Scientist: The target is acyl-coenzyme A thioesterase 13 from Emiliania huxleyi.

Target sequence: MEVTAIGPEGVACSLVVSRALTNNYSTLHGGAIATIVDVVGTLAILGRDPLRPGISVEMNQSFCSAAAEGDRLEIHGSVLRLGKTLAFTEVTIRTGAAAKLVATGRHTKMFTAARGPSSLETFC

Starting minibinder: DDFFKFFKKSSSLFAQLLVILRKLIQLVKENGGDKKTIEKLVKRAGSIVKEAKAVLDKNGDKGADAEQAKAYESLFKVIIQKLAEKNKQ

Co-folded model of the target and the binder:
Amino acid sequence: MEVTAIGPEGVACSLVVSRALTNNYSTLHGGAIATIVDVVGTLAILGRDPLRPGISVEMNQSFCSAAAEGDRLEIHGSVLRLGKTLAFTEVTIRTGAAAKLVATGRHTKMFTAARGPSSLETFC
Amino acid sequence: DDFFKFFKKSSSLFAQLLVILRKLIQLVKENGGDKKTIEKLVKRAGSIVKEAKAVLDKNGDKGADAEQAKAYESLFKVIIQKLAEKNKQ
């Protein structure tokens, strides 16, 4: 999965559905979709606010249509709301050729203990 | 058995990589910062990417975790390009 754009407005990724990502029906596996929502939601927050690490407190996805092995996916993540404690993200997965909606999901993260500008100091 | 060590190692490497990528993105936004700090973080991030890919390859993992590793590697390359652009003046 390649990151094609990242910034304050969100993240864009592309992915070719490999056989390893498919179920017994040769379509994109629900577990792979859940991982995409997890990762891309996290990257959307990172593009907006890189300073604050967080933990996942809620994730969901809707499987809207199948994607076959070999399909190119266009994946977008955006921050719906960036609050003091919580960040709410949305992820969409579409086929590149037809722009057909394959899946949508939410990933909500809770920021861990506040870290100020000193969190930019080396922890290495 | 070492099964849990394999899964734990890749998850730990992703967490470490994300911490470093987060720091690098902030330094890009702040127009660079200390060059020695940036070089150390870039070197460490590159090492972690290689190790995560090697662990996944050794386990024959070509699924979702492999795609996560590729996504983080792709982001790392984008950050390197942005840092190189800032250094050109």
């Amino acid at each position: 999965m390649e990151v094609t754009a990242i910034g304050p407005e969100g993240v864009a990724c592309s992915l070719v559905v490999s056989r390893a990502l498919t179920n017994n029906y040769s379509t994109l596996h629900g577990g792979a979709i859940a991982t995409i929502v997890d990762v891309v939601g996290t990257l959307a927050i990172l593009g907006r606010d890189p300073l604050r690490p967080g933990i996942s407190v809620e994730m969901n996805q809707s499987f809207c249509s199948a994607a076959a092995e070999g399909d190119r996916l266009e994946i977008h993540g955006s921050v719906l709301r960036l609050g003091k404690t919580l960040a709410f993200t949305e992820v969409t997965i579409r086929t590149g050729a037809a722009a057909k909606l394959v899946a949508t999901g939410r990933h909500t993260k809770m920021f861990t203990a506040a870290r100020g500008p000193s969190s930019l100091e080396t922890f290495c | 058995d070492d099964f849990f060590k394999f899964f734990k190692k890749s998850s730990s490497l992703f967490a470490q990589l994300l911490v470093i990528l987060r720091k690098l993105i902030q330094l890009v936004k702040e127009n660079g910062g200390d060059k020695k700090t940036i070089e150390k973080l870039v070197k460490r991030a590159g090492s972690i990417v290689k190790e995560a890919k090697a662990v996944l390859d050794k386990n024959g993992d070509k699924g979702a975790d492999a795609e996560q590793a590729k996504a983080y590697e792709s982001l790392f390359k984008v950050i390197i390009q942005k840092l190189a652009e800032k250094n050109k003046q």

All structures and binding effects here are computed estimates that experiments would have to confirm.

Does p.Ala64Leu do anything to binding at all?

Colleague: Yes, it is predicted to weaken it greatly. Ala64, in the binder's third helix, rests against target Thr35. With leucine, no reliable bound arrangement emerges, perhaps because the larger side chain lacks room.

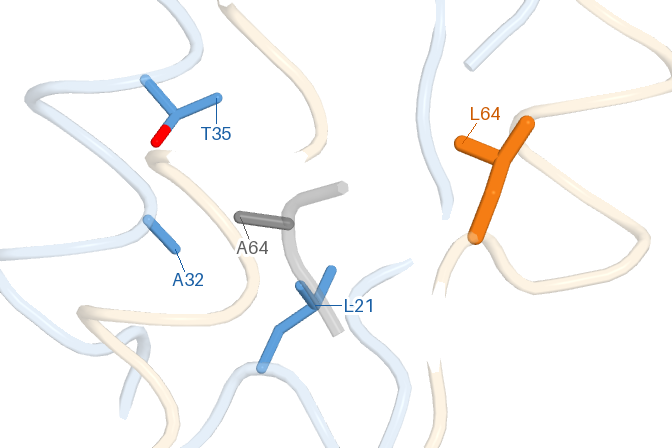
The p.Ala64Leu variant laid onto the earlier pose near target Leu21, Ala32 and Thr35, with the old side chain gray, the new one orange and target residues blue. Here and below, any dashes link polar atoms that lie close in one sampled model; the text counts only contacts that most of the models share.

Scientist: Is p.Thr37His/p.Arg44Val/p.Gln68Met an upgrade?

Colleague: No, a large predicted downgrade. Binder Gln68, in helix 3, lies against target Val39, while the two helix 2 positions contribute little contact. The variant has no dependable placement, and no single swap can be blamed.

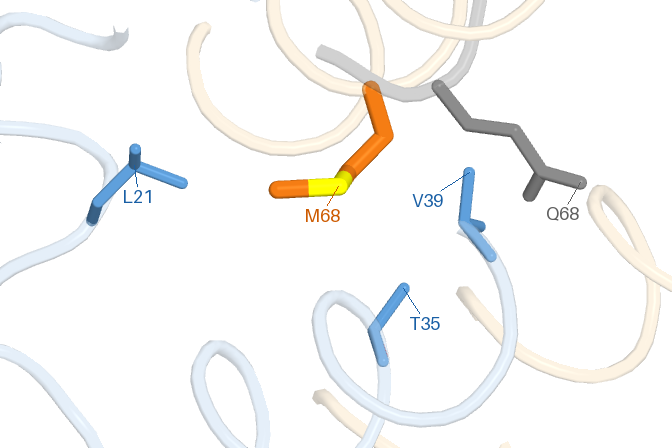
The p.Gln68Met swap with target Leu21, Thr35 and Val39.

Scientist: Summarise the binding consequence of p.Gln26Ala/p.Gly32Asn/p.Gly63Ala.

Colleague: Sharply reduced predicted binding, with the docking left uncertain. Alanine shortens a helix 1 side chain that meets target Pro50 and Leu51. The binder's two loop glycines have little or no target contact, though replacing them could strain its turns.

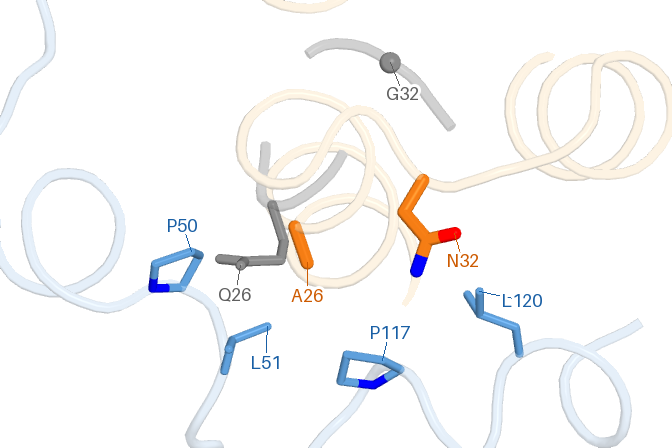
The p.Gln26Ala and p.Gly32Asn swaps with target Pro50, Leu51, Pro117 and Leu120.

Scientist: Is p.Leu18Tyr favourable or unfavourable for binding?

Colleague: Strongly unfavourable, as modelled. Leu18 in binder helix 1 makes a hydrophobic contact with target Leu46. With tyrosine the binder finds no convincing position, so the long, polar-tipped ring may fit poorly.

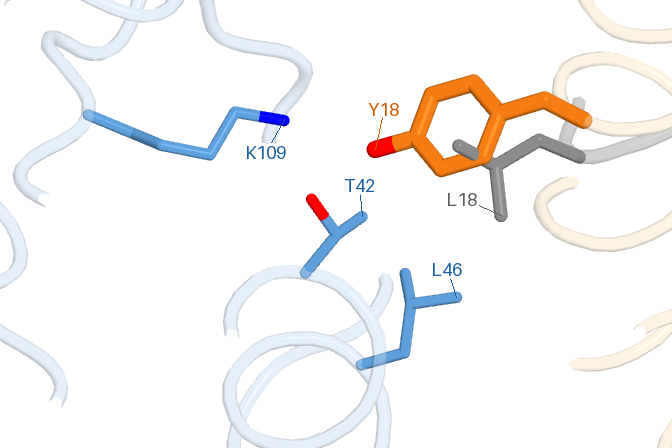
The p.Leu18Tyr swap with target Thr42, Leu46 and Lys109.

Scientist: After p.Lys40His/p.Ala64Val/p.Gln68Leu, does the binder bind more or less avidly?

Colleague: Far less avidly, the prediction says, and its placement is unresolved. Binder Lys40, in helix 2, has no lasting target contact. The other swaps put branched side chains where the binder meets target Thr35 and Val39. Crowding is plausible but not isolated.

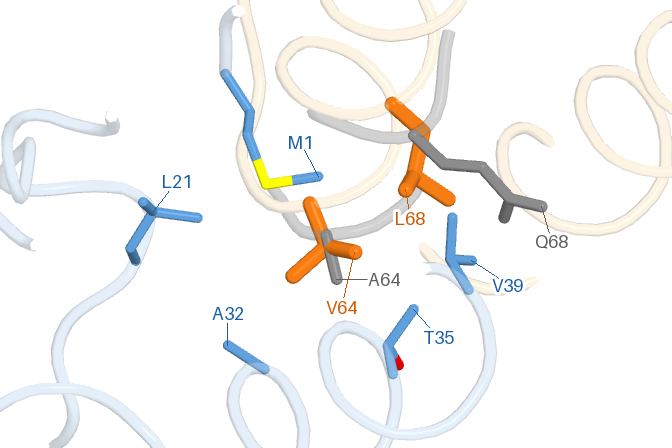
The p.Ala64Val and p.Gln68Leu swaps with target Met1, Leu21, Ala32, Thr35 and Val39.

Scientist: Does p.Leu75Ala affect binding?

Colleague: Yes, it is predicted to strengthen it, and this variant becomes the incumbent. Leu75 in binder helix 3 touches target Ile6, whereas alanine touches Val3. Binder Val78 and Ile79 now reach Ile6, and Lys82 hydrogen-bonds to its backbone. Removing bulk probably lets the helix settle along the target's N-terminal strand.

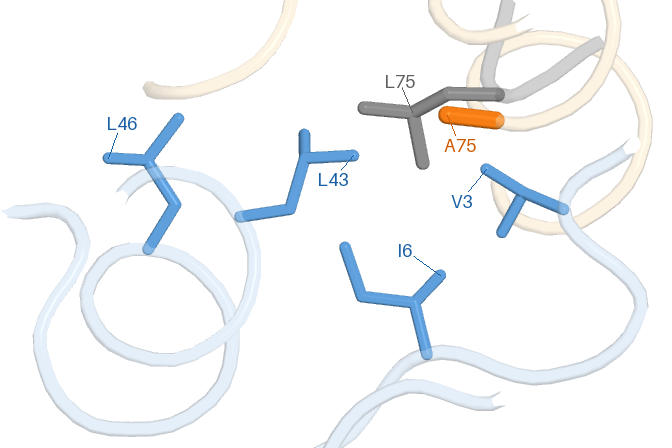
The p.Leu75Ala swap with target Val3, Ile6, Leu43 and Leu46.

Scientist: Is adding p.Lys29Tyr an upgrade?

Colleague: No, a steep computed downgrade. Lys29 in binder helix 1 lies against target Pro50 and hydrogen-bonds to the Arg48 backbone. Tyrosine meets target Gly7 and Pro8 instead. The binder shifts, and its Ile79 and Lys82 lose hold of target Ile6, which may explain the cost.

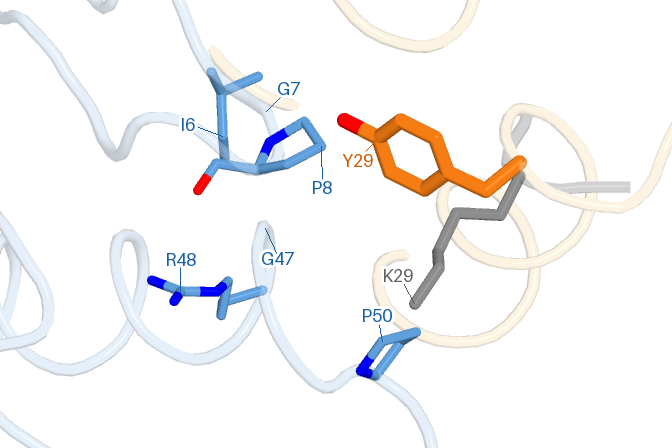
The p.Lys29Tyr swap with target Ile6, Gly7, Pro8, Gly47, Arg48 and Pro50.

Scientist: What is the binding consequence of p.Leu18Tyr, now alongside Ala75?

Colleague: Greatly reduced binding is predicted. The incumbent's Leu18 touches target Thr42, and tyrosine reaches Leu46 too. But the binder moves, and its Tyr72 leaves target Leu43. The ring apparently gains contact at the expense of the wider fit.

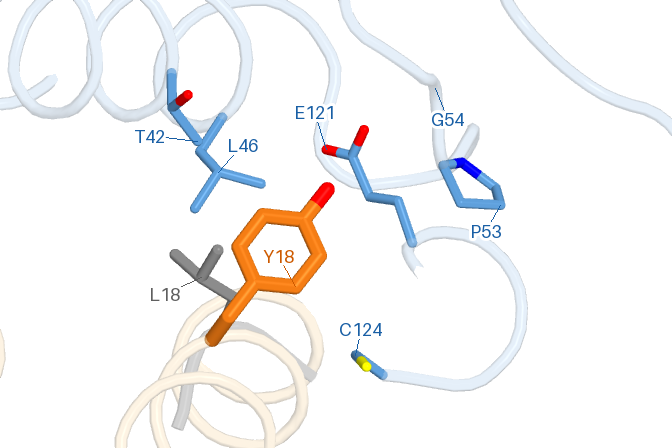
The p.Leu18Tyr swap with target Thr42, Leu46, Pro53, Gly54, Glu121 and Cys124.

Scientist: State whether p.Gln26Ala/p.Ala64Leu/p.Val78Ile is favourable or unfavourable.

Colleague: Very unfavourable in the prediction. Binder Ala26 keeps target Leu51 but loses Pro50. Leu64 adds target Leu21 and Ala32, and Ile78, in helix 3, extends from target Ile6 across Val3, Thr4 and Ala5. Yet the pose changes and binder Ile79 loses Ile6. The swaps' effects cannot be separated here.

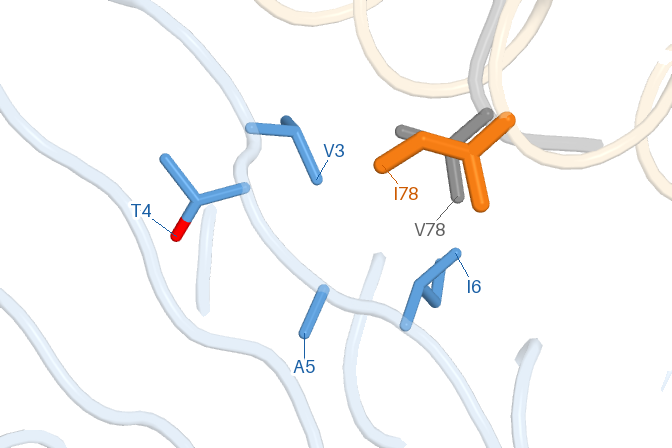
The p.Val78Ile swap with target Val3, Thr4, Ala5 and Ile6.

Scientist: With p.Ala64Leu alone on the incumbent, is binding more or less avid?

Colleague: Much less avid, going by the model. Leucine touches target Leu21 and Ala32 as well as Thr35, but the binder is displaced. It probably acts as a wedge where alanine allows a close approach.

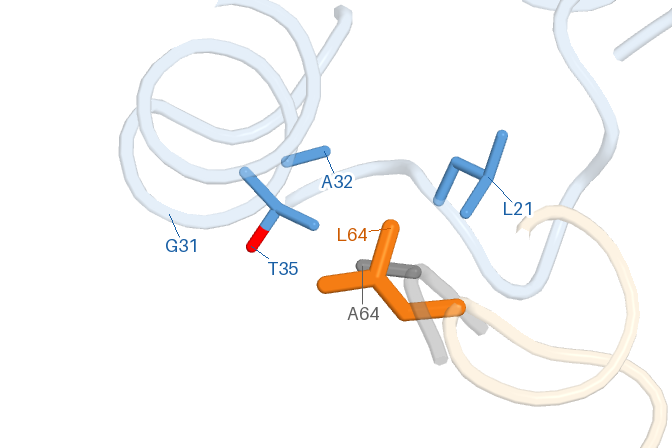
The p.Ala64Leu swap with target Leu21, Gly31, Ala32 and Thr35.

Scientist: Does p.Gln68Arg do anything to binding?

Colleague: Not really, it is predicted to be neutral, so the incumbent stays. Arginine keeps the contact with target Val39 and adds a salt bridge to Asp38. The cost of taking those charges out of water may cancel the gain.

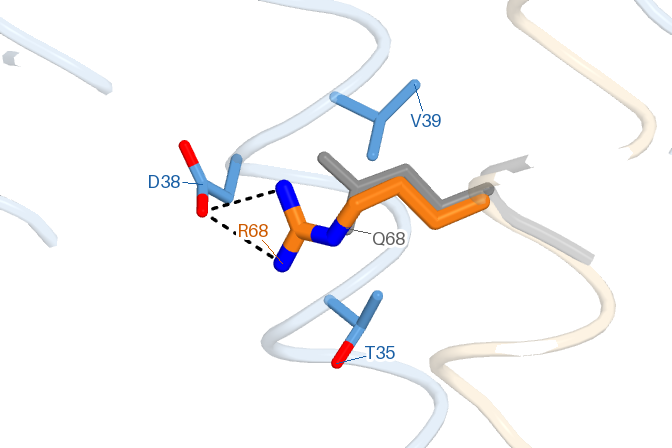
The p.Gln68Arg swap with target Thr35, Asp38 and Val39.

Scientist: Is p.Leu18Tyr/p.Asn31Pro/p.Gln68Arg an upgrade?

Colleague: No, a major predicted downgrade. Binder Arg68 still pairs with target Asp38, and loop residue Pro31 stays off the interface. Tyr18, however, leaves target Thr42 for Leu51 and Leu120. In this altered pose, binder Gln26 and Lys29 lose target Pro50, and the Arg48 hydrogen bond goes. Tyrosine is the likeliest cause, given its effect alone.

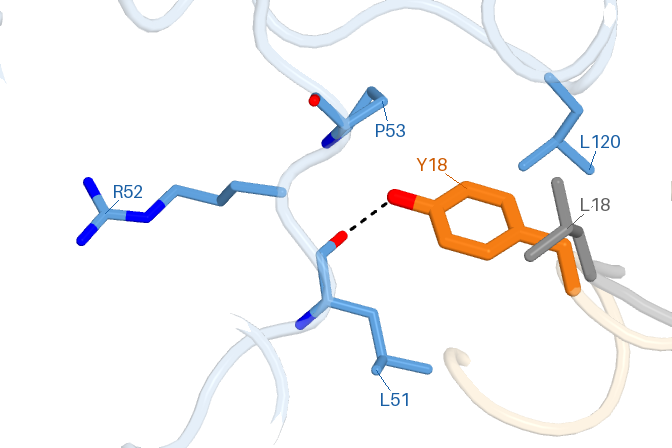
The p.Leu18Tyr swap, with the old binder laid onto the new pose, near target Leu51, Arg52, Pro53 and Leu120.

Scientist: Summarise the consequence of p.Lys29Tyr/p.Gly33Pro/p.Val78Ile.

Colleague: Enhanced predicted binding, making this the incumbent. Binder Tyr29 retains target Pro50, adds Pro8, and hydrogen-bonds to the backbone of Gly47 rather than Arg48. Ile78 covers target Val3 through Ile6, and binder Leu18 gains target Cys124. Pro33 has no steady target contact but may stiffen its loop. Aromatic rings suit proline surfaces, yet Tyr29 alone fares badly, so the credit belongs to the combination.

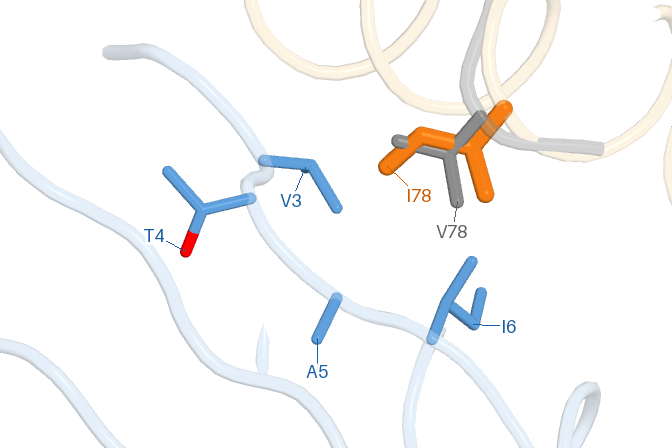
The p.Val78Ile swap with target Val3, Thr4, Ala5 and Ile6.

Scientist: Is p.Ile25Met favourable or unfavourable?

Colleague: Neither; it looks neutral in the model and is not kept. Both hydrophobic side chains, in binder helix 1, rest on target Leu46 and Pro50. Small changes elsewhere may balance out: binder Tyr29 and Lys82 gain packing, while Leu18, Ile78 and Ile79 lose some, and Arg22 nears the like-charged target Lys109.

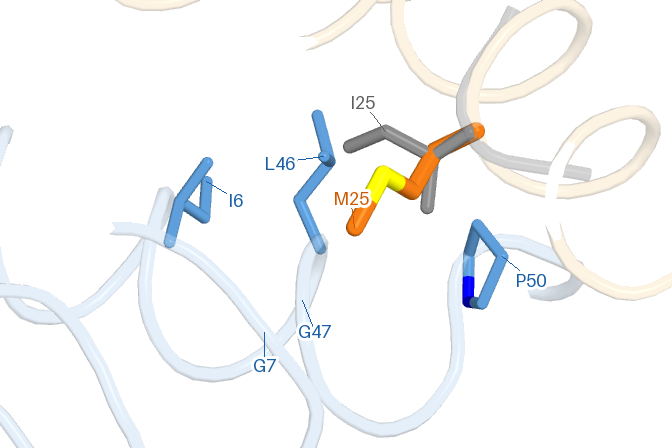
The p.Ile25Met swap with target Ile6, Gly7, Leu46, Gly47 and Pro50.

Scientist: After p.Ile25Met/p.Gly63Ala/p.Ala64Leu, does it bind more or less avidly?

Colleague: Far less avidly, by prediction. Binder Met25 keeps its partners, Ala63 meets target Ala20, and Leu64 adds target Leu21. The packing losses match those with Met25 alone, so they don't explain the drop. Earlier variants point to bulk at binder position 64.

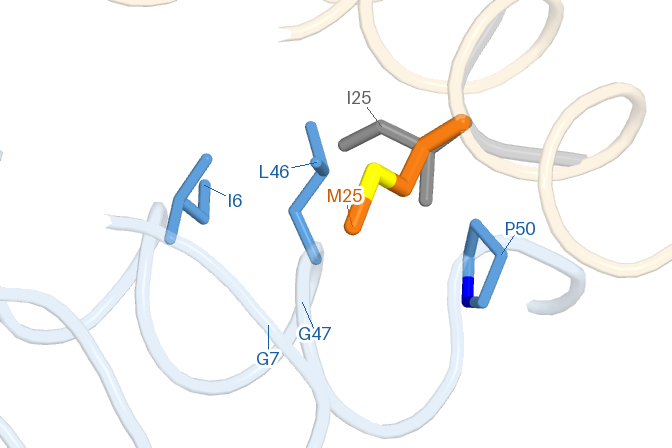
The p.Ile25Met swap with target Ile6, Gly7, Leu46, Gly47 and Pro50.

Scientist: Does p.Ala15Met/p.Leu21Phe/p.Lys70Arg change binding?

Colleague: Yes, it is expected to weaken it considerably. All three binder positions only graze the target. In helix 1, Phe21 now presses on target Leu46 and Met15 makes no stable contact; Arg70 in helix 3 stays marginal. Binder Val19 gains target Phe123, but Leu18 loses Cys124, Gln26 loses Pro50, and Tyr29 loses its hydrogen bond. Added bulk may unseat helix 1.

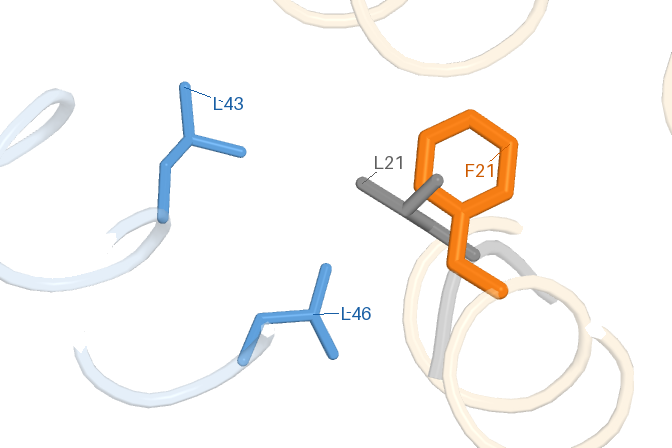
The p.Leu21Phe swap with target Leu43 and Leu46.

Scientist: Is p.Arg22Met/p.Gln68Met/p.Lys70Ile an upgrade?

Colleague: No, a large computed downgrade. Met22 in binder helix 1 keeps target Leu46 but trades Pro50 for Pro53 and Leu120, and binder Leu18 loses Cys124. Met68 still meets target Val39, while Ile70 only brushes Met1 and Glu2. These modest changes don't clearly explain the loss.

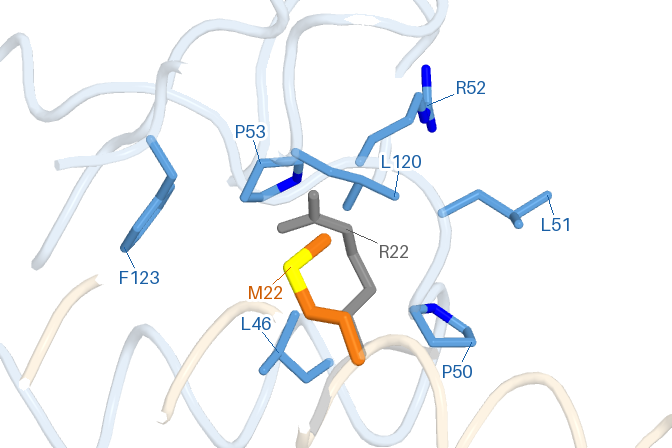
The p.Arg22Met swap with target Leu46, Pro50, Leu51, Arg52, Pro53, Leu120 and Phe123.

Scientist: And the binding consequence of p.Ser10Ile/p.Ile25Met/p.Gln68Arg?

Colleague: Essentially unaltered predicted binding, so the incumbent stands. Ile10 in binder helix 1 stays clear of the target, Met25 holds target Leu46 and Pro50, and Arg68 bridges to Asp38. That fits the neutral results for the latter two separately.

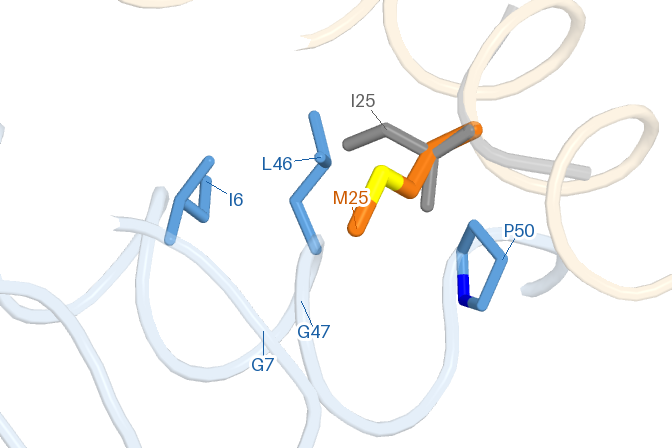
The p.Ile25Met swap with target Ile6, Gly7, Leu46, Gly47 and Pro50.

Scientist: Which design comes out best overall?

Colleague: The one carrying p.Lys29Tyr/p.Gly33Pro/p.Leu75Ala/p.Val78Ile, which is predicted to bind far better than the start, with a confidently modelled interface.

Final sequence: DDFFKFFKKSSSLFAQLLVILRKLIQLVYENGPDKKTIEKLVKRAGSIVKEAKAVLDKNGDKGADAEQAKAYESAFKIIIQKLAEKNKQ

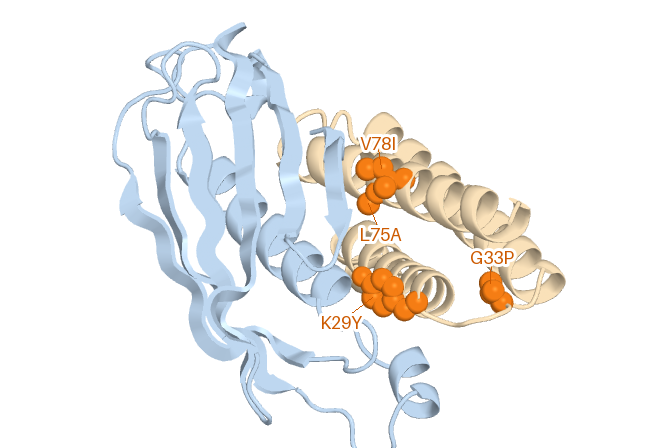
The whole final complex, with the target pale blue, the binder pale orange and side chains that differ from the start as orange spheres.

Scientist: So what does this target want from a binder?

Colleague: The predictions favour two closely seated helices. In binder helix 1, they favour leucine at 18 against target Thr42 and Cys124, isoleucine or methionine at 25, and Arg22 and Gln26 retained around the target's Leu46, Pro50 and Leu51 patch. Tyr29 suits target Pro8 and Pro50, but is favoured only together with Pro33 and Ile78.

In binder helix 3, they favour small alanines at 64 and 75, with glutamine or arginine at 68 and Tyr72 over target Val39. Binder Glu67, Ala71, Ser74 and Lys82 hydrogen-bond to the target's N-terminal backbone, while hydrophobic Ile78 and Ile79 cover Ile6.

They argue against tyrosine at binder position 18, bulk at 64 or 75, and extra local contacts that come at the cost of displacing either helix.